A lysine projecting from a helix marked this site, where it met both acidic and basic side chains of the starting antibody Fv. The target was an ArsR family transcriptional regulator from Alteraurantiacibacter, or possibly one domain of it. All structures and effects on binding were computed, and none was tested by experiment.

Target: MNESLDPKLDQAFAALSDPTRRAILRQLARGEASVGEIALHHPISQPAISRHLKVLEEAGLVETVRSAQARPRRLRPDGMVRAQRFLDEMAAYWPDRFDRLGQFLEQERDHK

Starting design: VH: QVQLQQSGAELVKPGASVKLSCKASGYTSTDYGMYWVKQRPGQGLEWIGEIIVDFGIINFNEKFKSKATLTVDKSSSTAYMQLSSLTSEDSAVYYCTRNDDKLYWGQGTLVTVSA VL: DIQMTQSPASLSVSVGETVTITCRASENISYDLAWYQQKQGKSPQLLVYAAKKLVDGVPSRFSGSGSGTQYSLKINSLQSEDFGSYYCQHGDEDPKTFGGGTKLEIK

The predicted pose of the binder on its target:
């Protein structure tokens, strides 16, 4: 019930559903960067990067840092909390899948 | 092939409103933005604003915030810009563009405001 | 607002010459600069983004350079199809301001 009326959760998953936005997030996990600096590493135009960043900011995943003469973007520290909480709730209702993951991880430890 | 088709020229009186359209074809997604740009005769380009309707994002150049209203009809892939309270300074060619196609702009719509 | 000062406003040159157009931002825009070409009576077309990356299909005689507040578009060995107007634009913050333009004319 609350999930269908949670526009912030909807925004978070919508923002994550694009491979370019996920690539931008991976880049920003390595350090903050300006729109132009991000665009140097992507095959799409600078306006497209700017729009992806606005979508990520609206969803609360990214923020603009105001410093000196620069406006780099960075990951918000708590940006993923809402989406992660939902996924954690669903994990509680999927014991069969997580039992298989647990068995896989124990096999990896034993093998190594 | 990618195309942006804009509505035809408008001749309007001061104080009126006009609604310009920009229909996109050949695109596969609506989550990229639509930009609007103004060019008065013999003058340069001005960024009006952008809309990304799927995310509730509408941004304006503050100069145009009370002048322009941006909407999108996703079912027809058509973006709209309504200009209100027209004056002679609003006489211009208005362009739309989507940046994911790299090269394609609408052909422009001439608006002429004449007493 | 970030102001973009573009120069020269116009330039009269011959085919085969090399042209440099400059754009100065009032604040650091960290490579967030695009160059557009507009031929008479036509829509603008993107040539360069991220200060120095050429759009696919743009001839290699075009090149962008610069950093910080100072950026340039260079056209080597000008061709007849290169005449028209050129604009820079930043996108580092809203509004995404254009330069005043450079009209490139046949001498």
């Amino acid at each position: 019930m609350n999930e269908s009326l949670d526009p912030k959760l909807d925004q978070a998953f919508a923002a994550l559903s694009d491979p370019t936005r996920r690539a931008i997030l991976r880049q920003l996990a390595r350090g903050e960067a300006s729109v132009g600096e991000i665009a140097l590493h992507h095959p799409i135009s600078q306006p497209a990067i700017s729009r992806h960043l606005k979508v990520l900011e609206e969803a609360g995943l990214v923020e603009t840092v105001r410093s000196a003469q620069a406006r780099p973007r960075r990951l918000r520290p708590d940006g993923m909390v809402r989406a992660q909480r939902f996924l954690d709730e669903m994990a509680a209702y999927w014991p069969d899948r997580f039992d298989r993951l647990g068995q896989f991880l124990e096999q990896e430890r034993d093998h190594k | 092939q990618v195309q942006l088709q804009q509505s035809g020229a408008e001749l309007v009186k001061p104080g009126a409103s006009v609604k310009l359209s920009c229909k996109a074809s050949g695109y596969t997604s609506t989550d990229y933005g639509m930009y609007w740009v103004k060019q008065r005769p013999g003058q340069g380009l001005e960024w009006i604003g952008e809309i990304i309707v799927d995310f509730g994002i509408i941004n304006f150049n503050e100069k145009f915030k009370s002048k322009a209203t941006l909407t999108v009809d996703k079912s027809s892939s058509t973006a709209y810009m309504q200009l209100s309270s027209l004056t002679s300074e609003d006489s211009a060619v208005y362009y739309c563009t989507r940046n994911d196609d790299k090269l394609y702009w609408g052909q422009g719509t001439l608006v002429t405001v004449s007493a | 607002d970030i102001q973009m000062t573009q120069s020269p406003a116009s330039l009269s040159v011959s085919v085969g010459e090399t042209v440099t157009i400059t754009c100065r931002a009032s604040e650091n825009i960290s490579y967030d600069l695009a160059w557009y070409q507009q031929k008479q009576g036509k829509s603008p077309q993107l040539l360069v983004y991220a200060a120095k990356k050429l759009v696919d299909g743009v001839p290699s005689r075009f090149s962008g350079s610069g950093s910080g507040t100072q950026y340039s578009l260079k056209i080597n060995s000008l061709q007849s199809e290169d005449f028209g107007s050129y604009y820079c634009q930043h996108g580092d913050e809203d509004p995404k301001t254009f330069g005043g333009g450079t009209k490139l004319e046949i001498k």

The lysine was K54. Target residues carry no prefix, while H: and L: mark the antibody's heavy and light chains, each numbered sequentially. Every candidate was compared with the parent, the best design up to that point.

## Candidate 1

The edits were Y to N at position L:31 and D to N at position L:32. L:Y31 had rested on G36 and L40, and L:D32 on V35 and G36, with hydrogen bonds to Q46. Next to the parent, this candidate was predicted to bind worse. No reliable pose emerged, but asparagine may have covered L40 poorly.

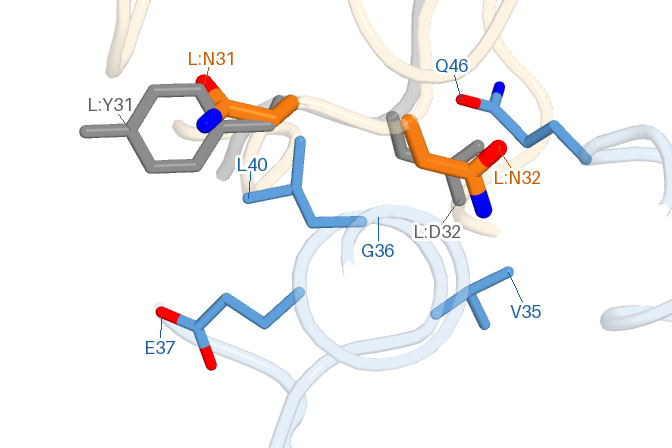
L:Y31N and L:D32N are laid onto the parent's pose near G36, L40 and Q46, with old side chains gray, new ones orange and target residues blue. These views use one predicted model apiece and draw its polar contacts as dashes; the text goes by what most predictions agree on, which may be fewer bonds.

## Candidate 2

Consider S to P at position L:30, whose backbone hydrogen-bonded to S34, with D to G at position L:32, beside V35, G36 and Q46. The pair tended to worsen predicted binding. The pose was uncertain; rigid proline and flexible glycine may have reshaped the loop.

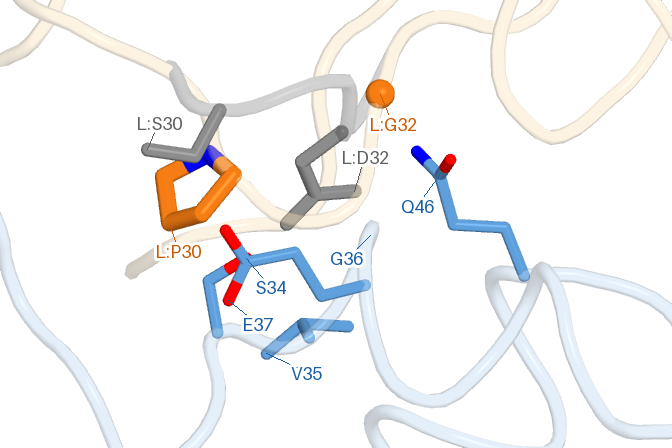
L:S30P and L:D32G are placed on the parent's pose near S34, G36 and Q46.

## Candidate 3

Next came A to W at position L:50, against A39 and L40, and D to Q at position L:94, salt-bridged to K54. Relative to the parent, computed binding deteriorated. With no dependable pose, crowding by tryptophan and the lost charge were both plausible causes.

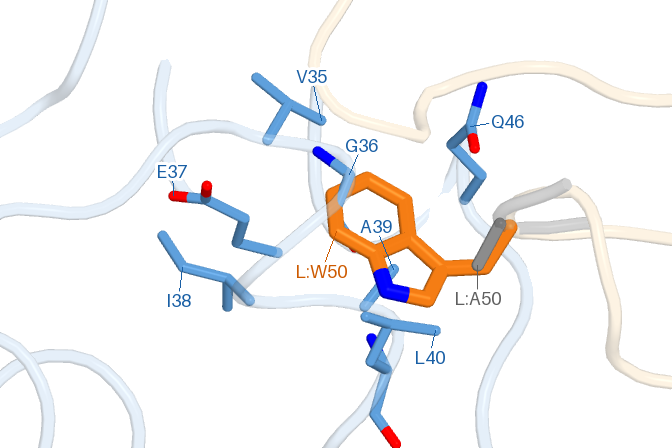
L:A50W is overlaid on the parent's pose beside A39, L40 and Q46.

## Candidate 4

E to G at position H:50 replaced another salt-bridge partner of K54, and Y to R at position L:31 replaced the ring over G36 and L40. The edits made predicted binding weaker. No pose could be trusted, though either the acid or the ring might have been missed.

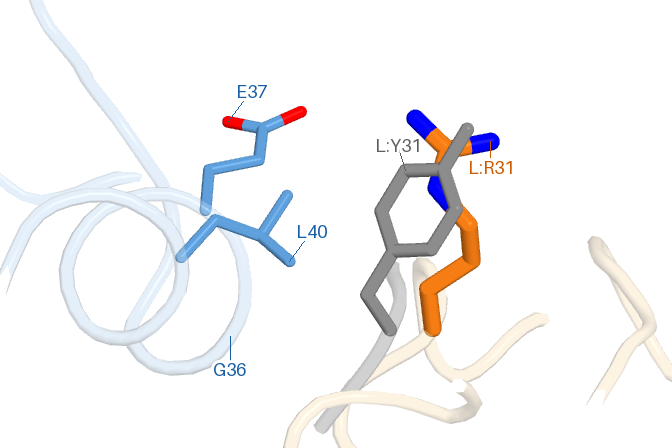
L:Y31R is laid onto the parent's pose near G36, E37 and L40.

## Candidate 5

Y to D at position L:31 joined D to N at position L:32, altering the contacts with V35, G36, L40 and Q46. According to the prediction, this candidate bound worse than the parent. Its placement was unresolved, but aspartate seemed ill suited to greasy L40 and nearby acidic E37.

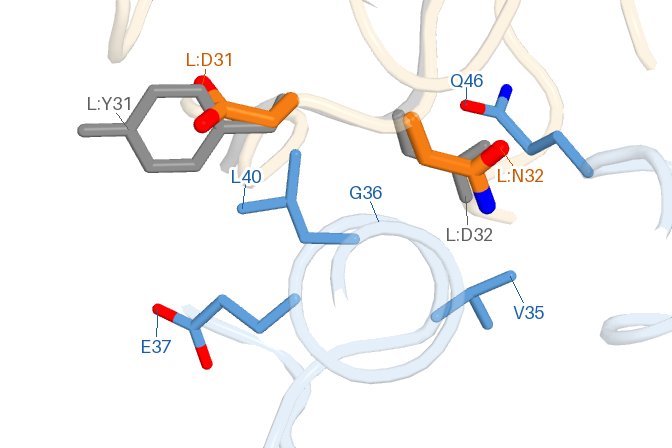
L:Y31D and L:D32N are placed on the parent's pose near E37, L40 and Q46.

## Candidate 6

The edits were Y to I at position L:49, a framework residue lying on I44 and S45, and D to G at position L:94, the partner of K54. Beside the parent, the candidate was expected to bind less well. No credible pose distinguished the loss of a flat ring from that of a salt bridge.

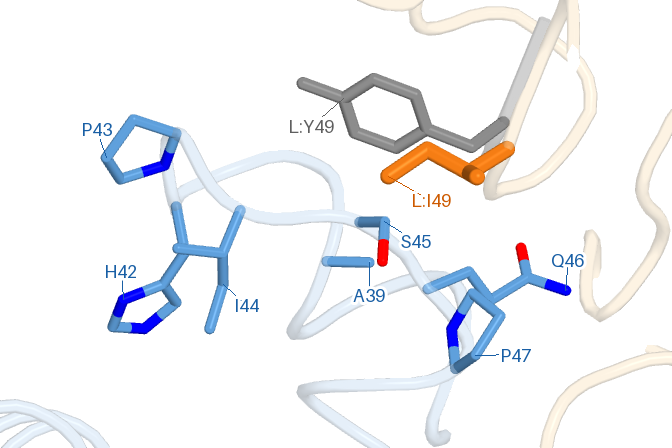
L:Y49I is overlaid on the parent's pose near I44 and S45.

## Candidate 7

Consider N to R at position L:28, which lay against Q69. This tended to worsen modelled binding. The pose was unreliable, but repulsion from the target loop carrying R66 and R71 was a possible reason.

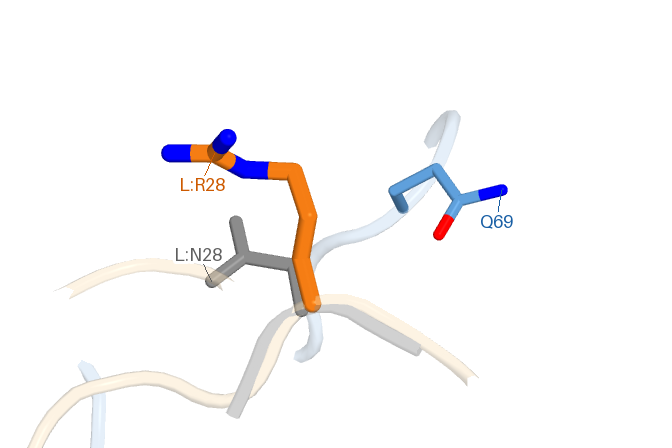
L:N28R is laid onto the parent's pose beside Q69.

## Candidate 8

The edit was L to Y at position L:33, whose backbone hydrogen-bonded to Q46. Predicted binding deteriorated relative to the parent. No firm pose was obtained; a larger side chain may have displaced that backbone.

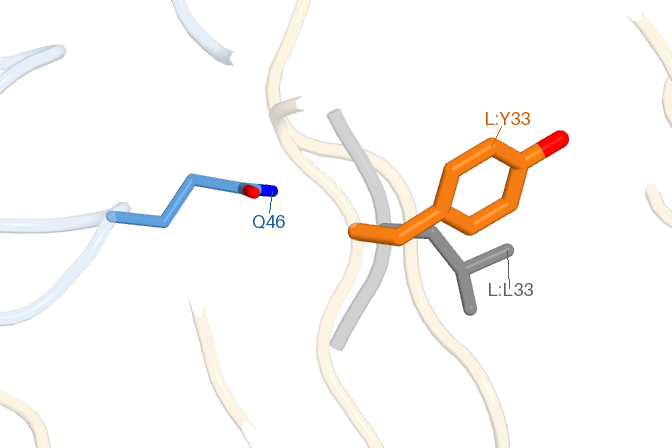
L:L33Y is placed on the parent's pose near Q46.

## Candidate 9

N to D at position H:99 came with D to E at position H:101. H:N99 had touched P47 and hydrogen-bonded to its backbone, while H:D101 had no lasting contact. The edits made predicted binding far stronger, and this candidate became the parent.

H:D99 lay against P47, A48 and R51 and formed a salt bridge with R51, whereas H:E101 only grazed S45. Pairing an acid with that arginine was the likeliest explanation, although neither edit was tried alone.

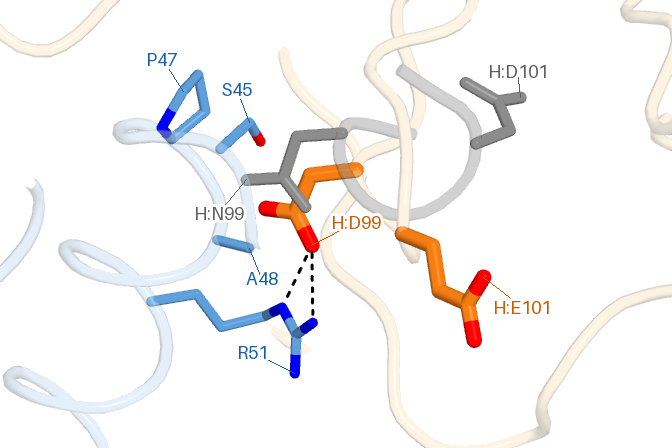
H:N99D and H:D101E are shown with S45, P47, A48 and R51.

## Candidate 10

Y to N at position H:32 and I to Q at position L:29 replaced residues that merely brushed R51 and R71, respectively. By the prediction, the candidate bound worse than the parent. Neither new residue held a contact, and H:F55 left R21 while L:D32 left G36. The old side chains may have braced their loops.

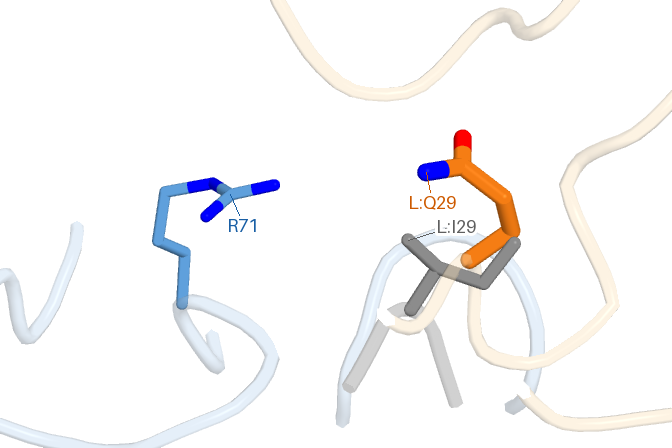
L:I29Q is shown with R71.

## Candidate 11

K to Y at position L:96 replaced a positive charge close to K54. Next to the parent, the candidate was predicted to bind about equally well and was not kept. Tyrosine settled against K54, but L:D32 lost its hydrogen bond to Q46. Shifts elsewhere may have offset any relief from repulsion.

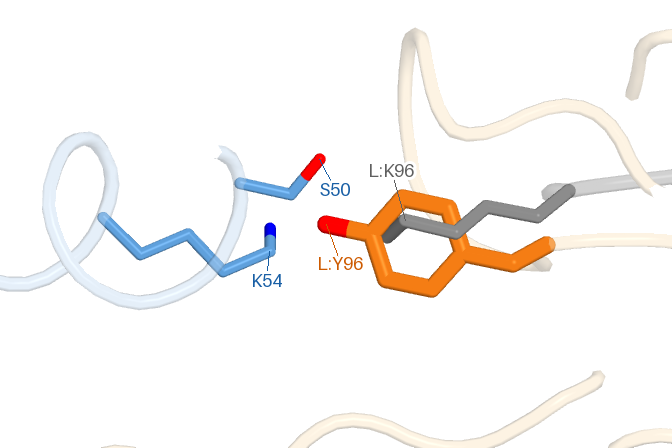
L:K96Y is shown with S50 and K54.

## Candidate 12

Consider L to W at position L:33, with its backbone bond to Q46. The edit tended to worsen predicted binding. That bond disappeared and tryptophan found no stable contact, although L:S30 gained a hydrogen bond to E37. As with tyrosine, extra bulk probably disturbed the backbone.

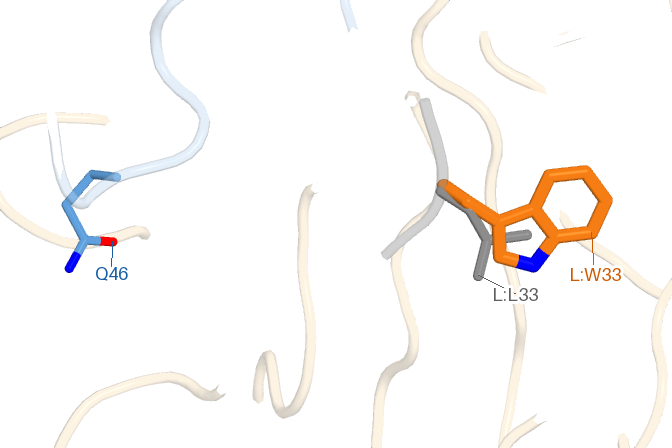
L:L33W is shown with Q46.

## Candidate 13

The edits were E to V at position L:27, salt-bridged to R71, and Y to F at position L:49, lying along I44, S45 and Q46. Computed binding stayed about the same, and the parent was retained. Valine hardly reached R71, while phenylalanine kept the ring's contacts. Both the salt bridge and the hydroxyl therefore seemed dispensable here.

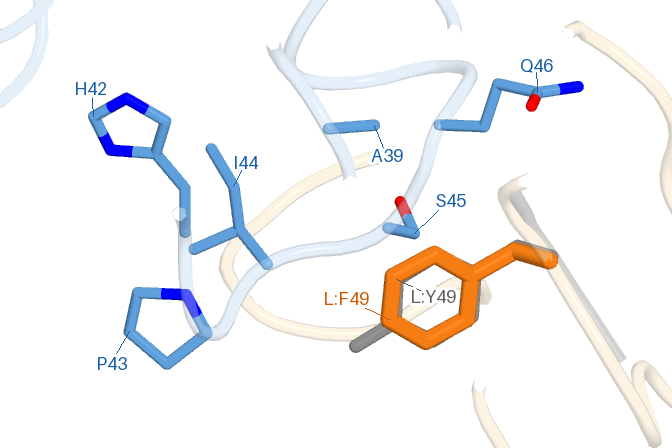
L:Y49F is shown with I44, S45 and Q46.

## Candidate 14

D to S at position L:32 replaced an acid that pressed on V35, G36 and Q46 and hydrogen-bonded to Q46. The edit made predicted binding stronger and was carried forward.

Serine hydrogen-bonded to the backbone of G36, and L:Y49 gained contact with A39 and a bond to the backbone of I44. A small, neutral hydroxyl probably suited this close approach to the helix. Asparagine and glycine had fared worse here, but only alongside other edits on an earlier parent.

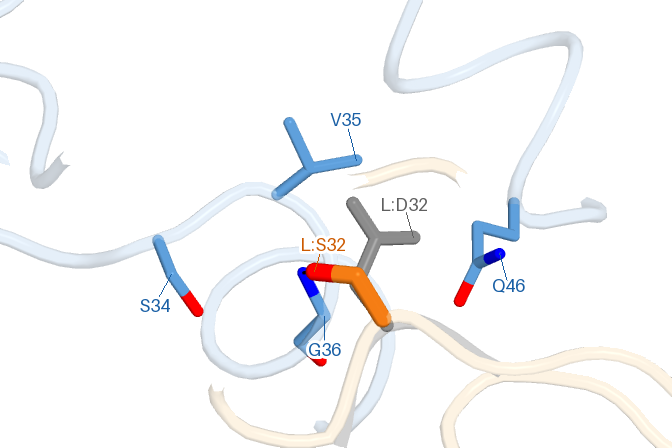
L:D32S is shown with V35, G36 and Q46.

## Candidate 15

Y to R at position L:31, then resting on G36 and E37, accompanied D to N at position L:94, salt-bridged to K54. According to the prediction, the candidate bound far worse than the parent. Arginine only skimmed G36, E37 and Q46, and asparagine made no steady contact. H:E50 also lost its salt bridge to K54, so the cost probably lay in both poorer packing and an unpaired lysine.

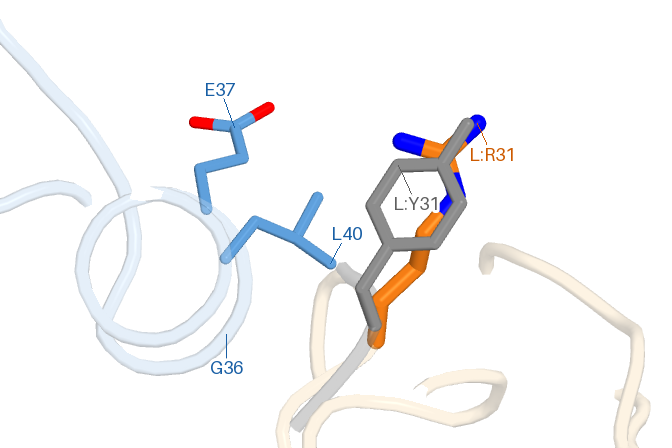
L:Y31R is shown with G36, E37 and L40.

## Candidate 16

The edits were N to Y at position H:59, which scarcely touched K54, and N to Q at position L:28, which contacted Q69 and R71. Compared with the parent, the candidate was expected to bind about as well and was set aside. Tyrosine met K54 and hydrogen-bonded to E58, while glutamine stayed against Q69 but lost a bond to its backbone. Gains and losses may have cancelled.

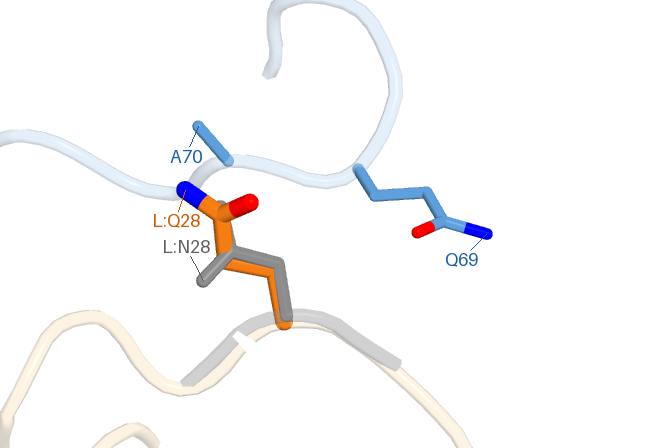
L:N28Q is shown with Q69 and A70.

## Candidate 17

Consider D to L at position H:54, which had no lasting contact, with K to Y at position L:96, close to K54. The pair tended to improve predicted binding and gave the new parent.

Leucine rested on V55, tyrosine hydrogen-bonded to K54, and H:F55 gained Q11 and E58 while leaving R21. Since tyrosine alone had changed little on an earlier parent, the added hydrophobic contact probably mattered, perhaps in combination with it.

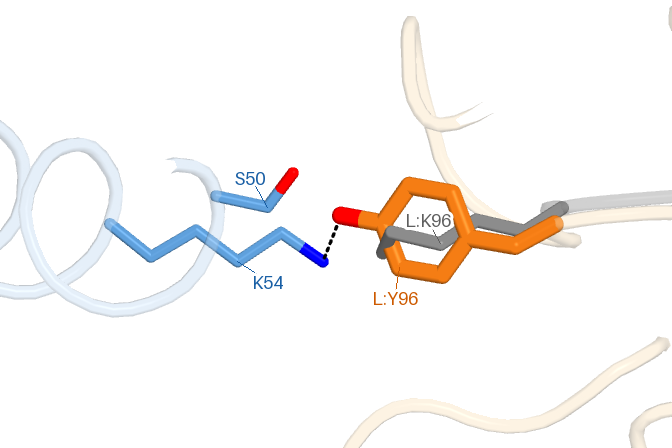
L:K96Y is shown with S50 and K54.

## Candidate 18

D to Y at position H:31 was paired with E to W at position H:50. H:D31 had formed salt bridges with R21 and R51 despite lying near acidic D18, and H:E50 had paired with K54. Relative to the parent, predicted binding deteriorated sharply. Tyrosine just brushed S17 and R51, tryptophan lay across S50, R51 and K54, and H:L54 lost V55. Aromatic packing apparently could not replace the charge pairs.

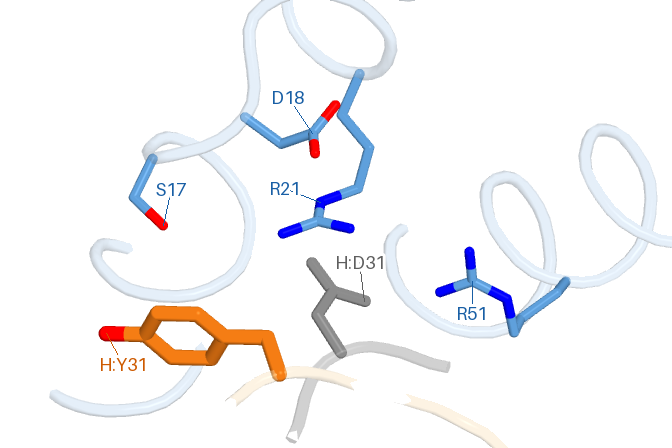
H:D31Y is shown with S17, D18, R21 and R51.

## What the predictions favored

Candidate 17 was the best overall, with a confidently modelled interface and far better predicted binding than the start. It carried H:L54, H:D99, H:E101, L:S32 and L:Y96.

Final design: VH: QVQLQQSGAELVKPGASVKLSCKASGYTSTDYGMYWVKQRPGQGLEWIGEIIVLFGIINFNEKFKSKATLTVDKSSSTAYMQLSSLTSEDSAVYYCTRDDEKLYWGQGTLVTVSA VL: DIQMTQSPASLSVSVGETVTITCRASENISYSLAWYQQKQGKSPQLLVYAAKKLVDGVPSRFSGSGSGTQYSLKINSLQSEDFGSYYCQHGDEDPYTFGGGTKLEIK

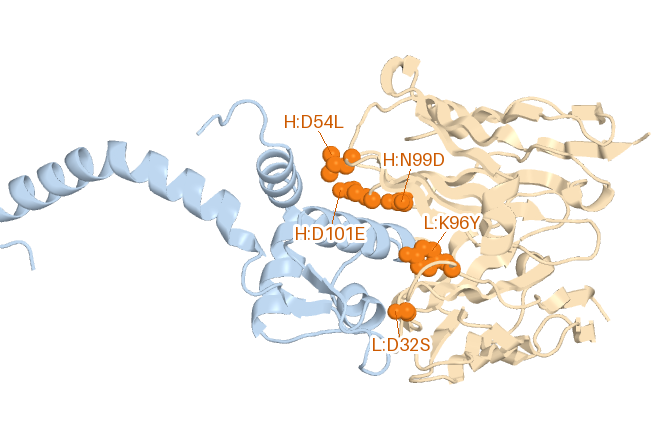
The final complex shows the target in pale blue, the binder in pale orange and side chains that differ from the start as orange spheres.

The predictions favored acids facing the target's basic residues: H:D31 and H:D99 at R51, and H:E50 and L:D94 at K54, with neutral L:Y96 alongside. L:D92 and L:E93 paired with R71, though neither was varied. Hydrophobic H:L54 and H:F55 suited the patch around V55. Along the stretch from G36 to Q46, the models preferred a small hydroxyl at L:32 and retained rings at L:31 and L:49 and alanine at L:50.

The clearest things to avoid were aromatic bulk at L:33 and arginine at L:28, each unfavorable on its own. Replacing L:Y31, H:D31, H:E50 or L:D94 also went with weaker predicted binding, but always in paired edits, so their individual shares remained uncertain.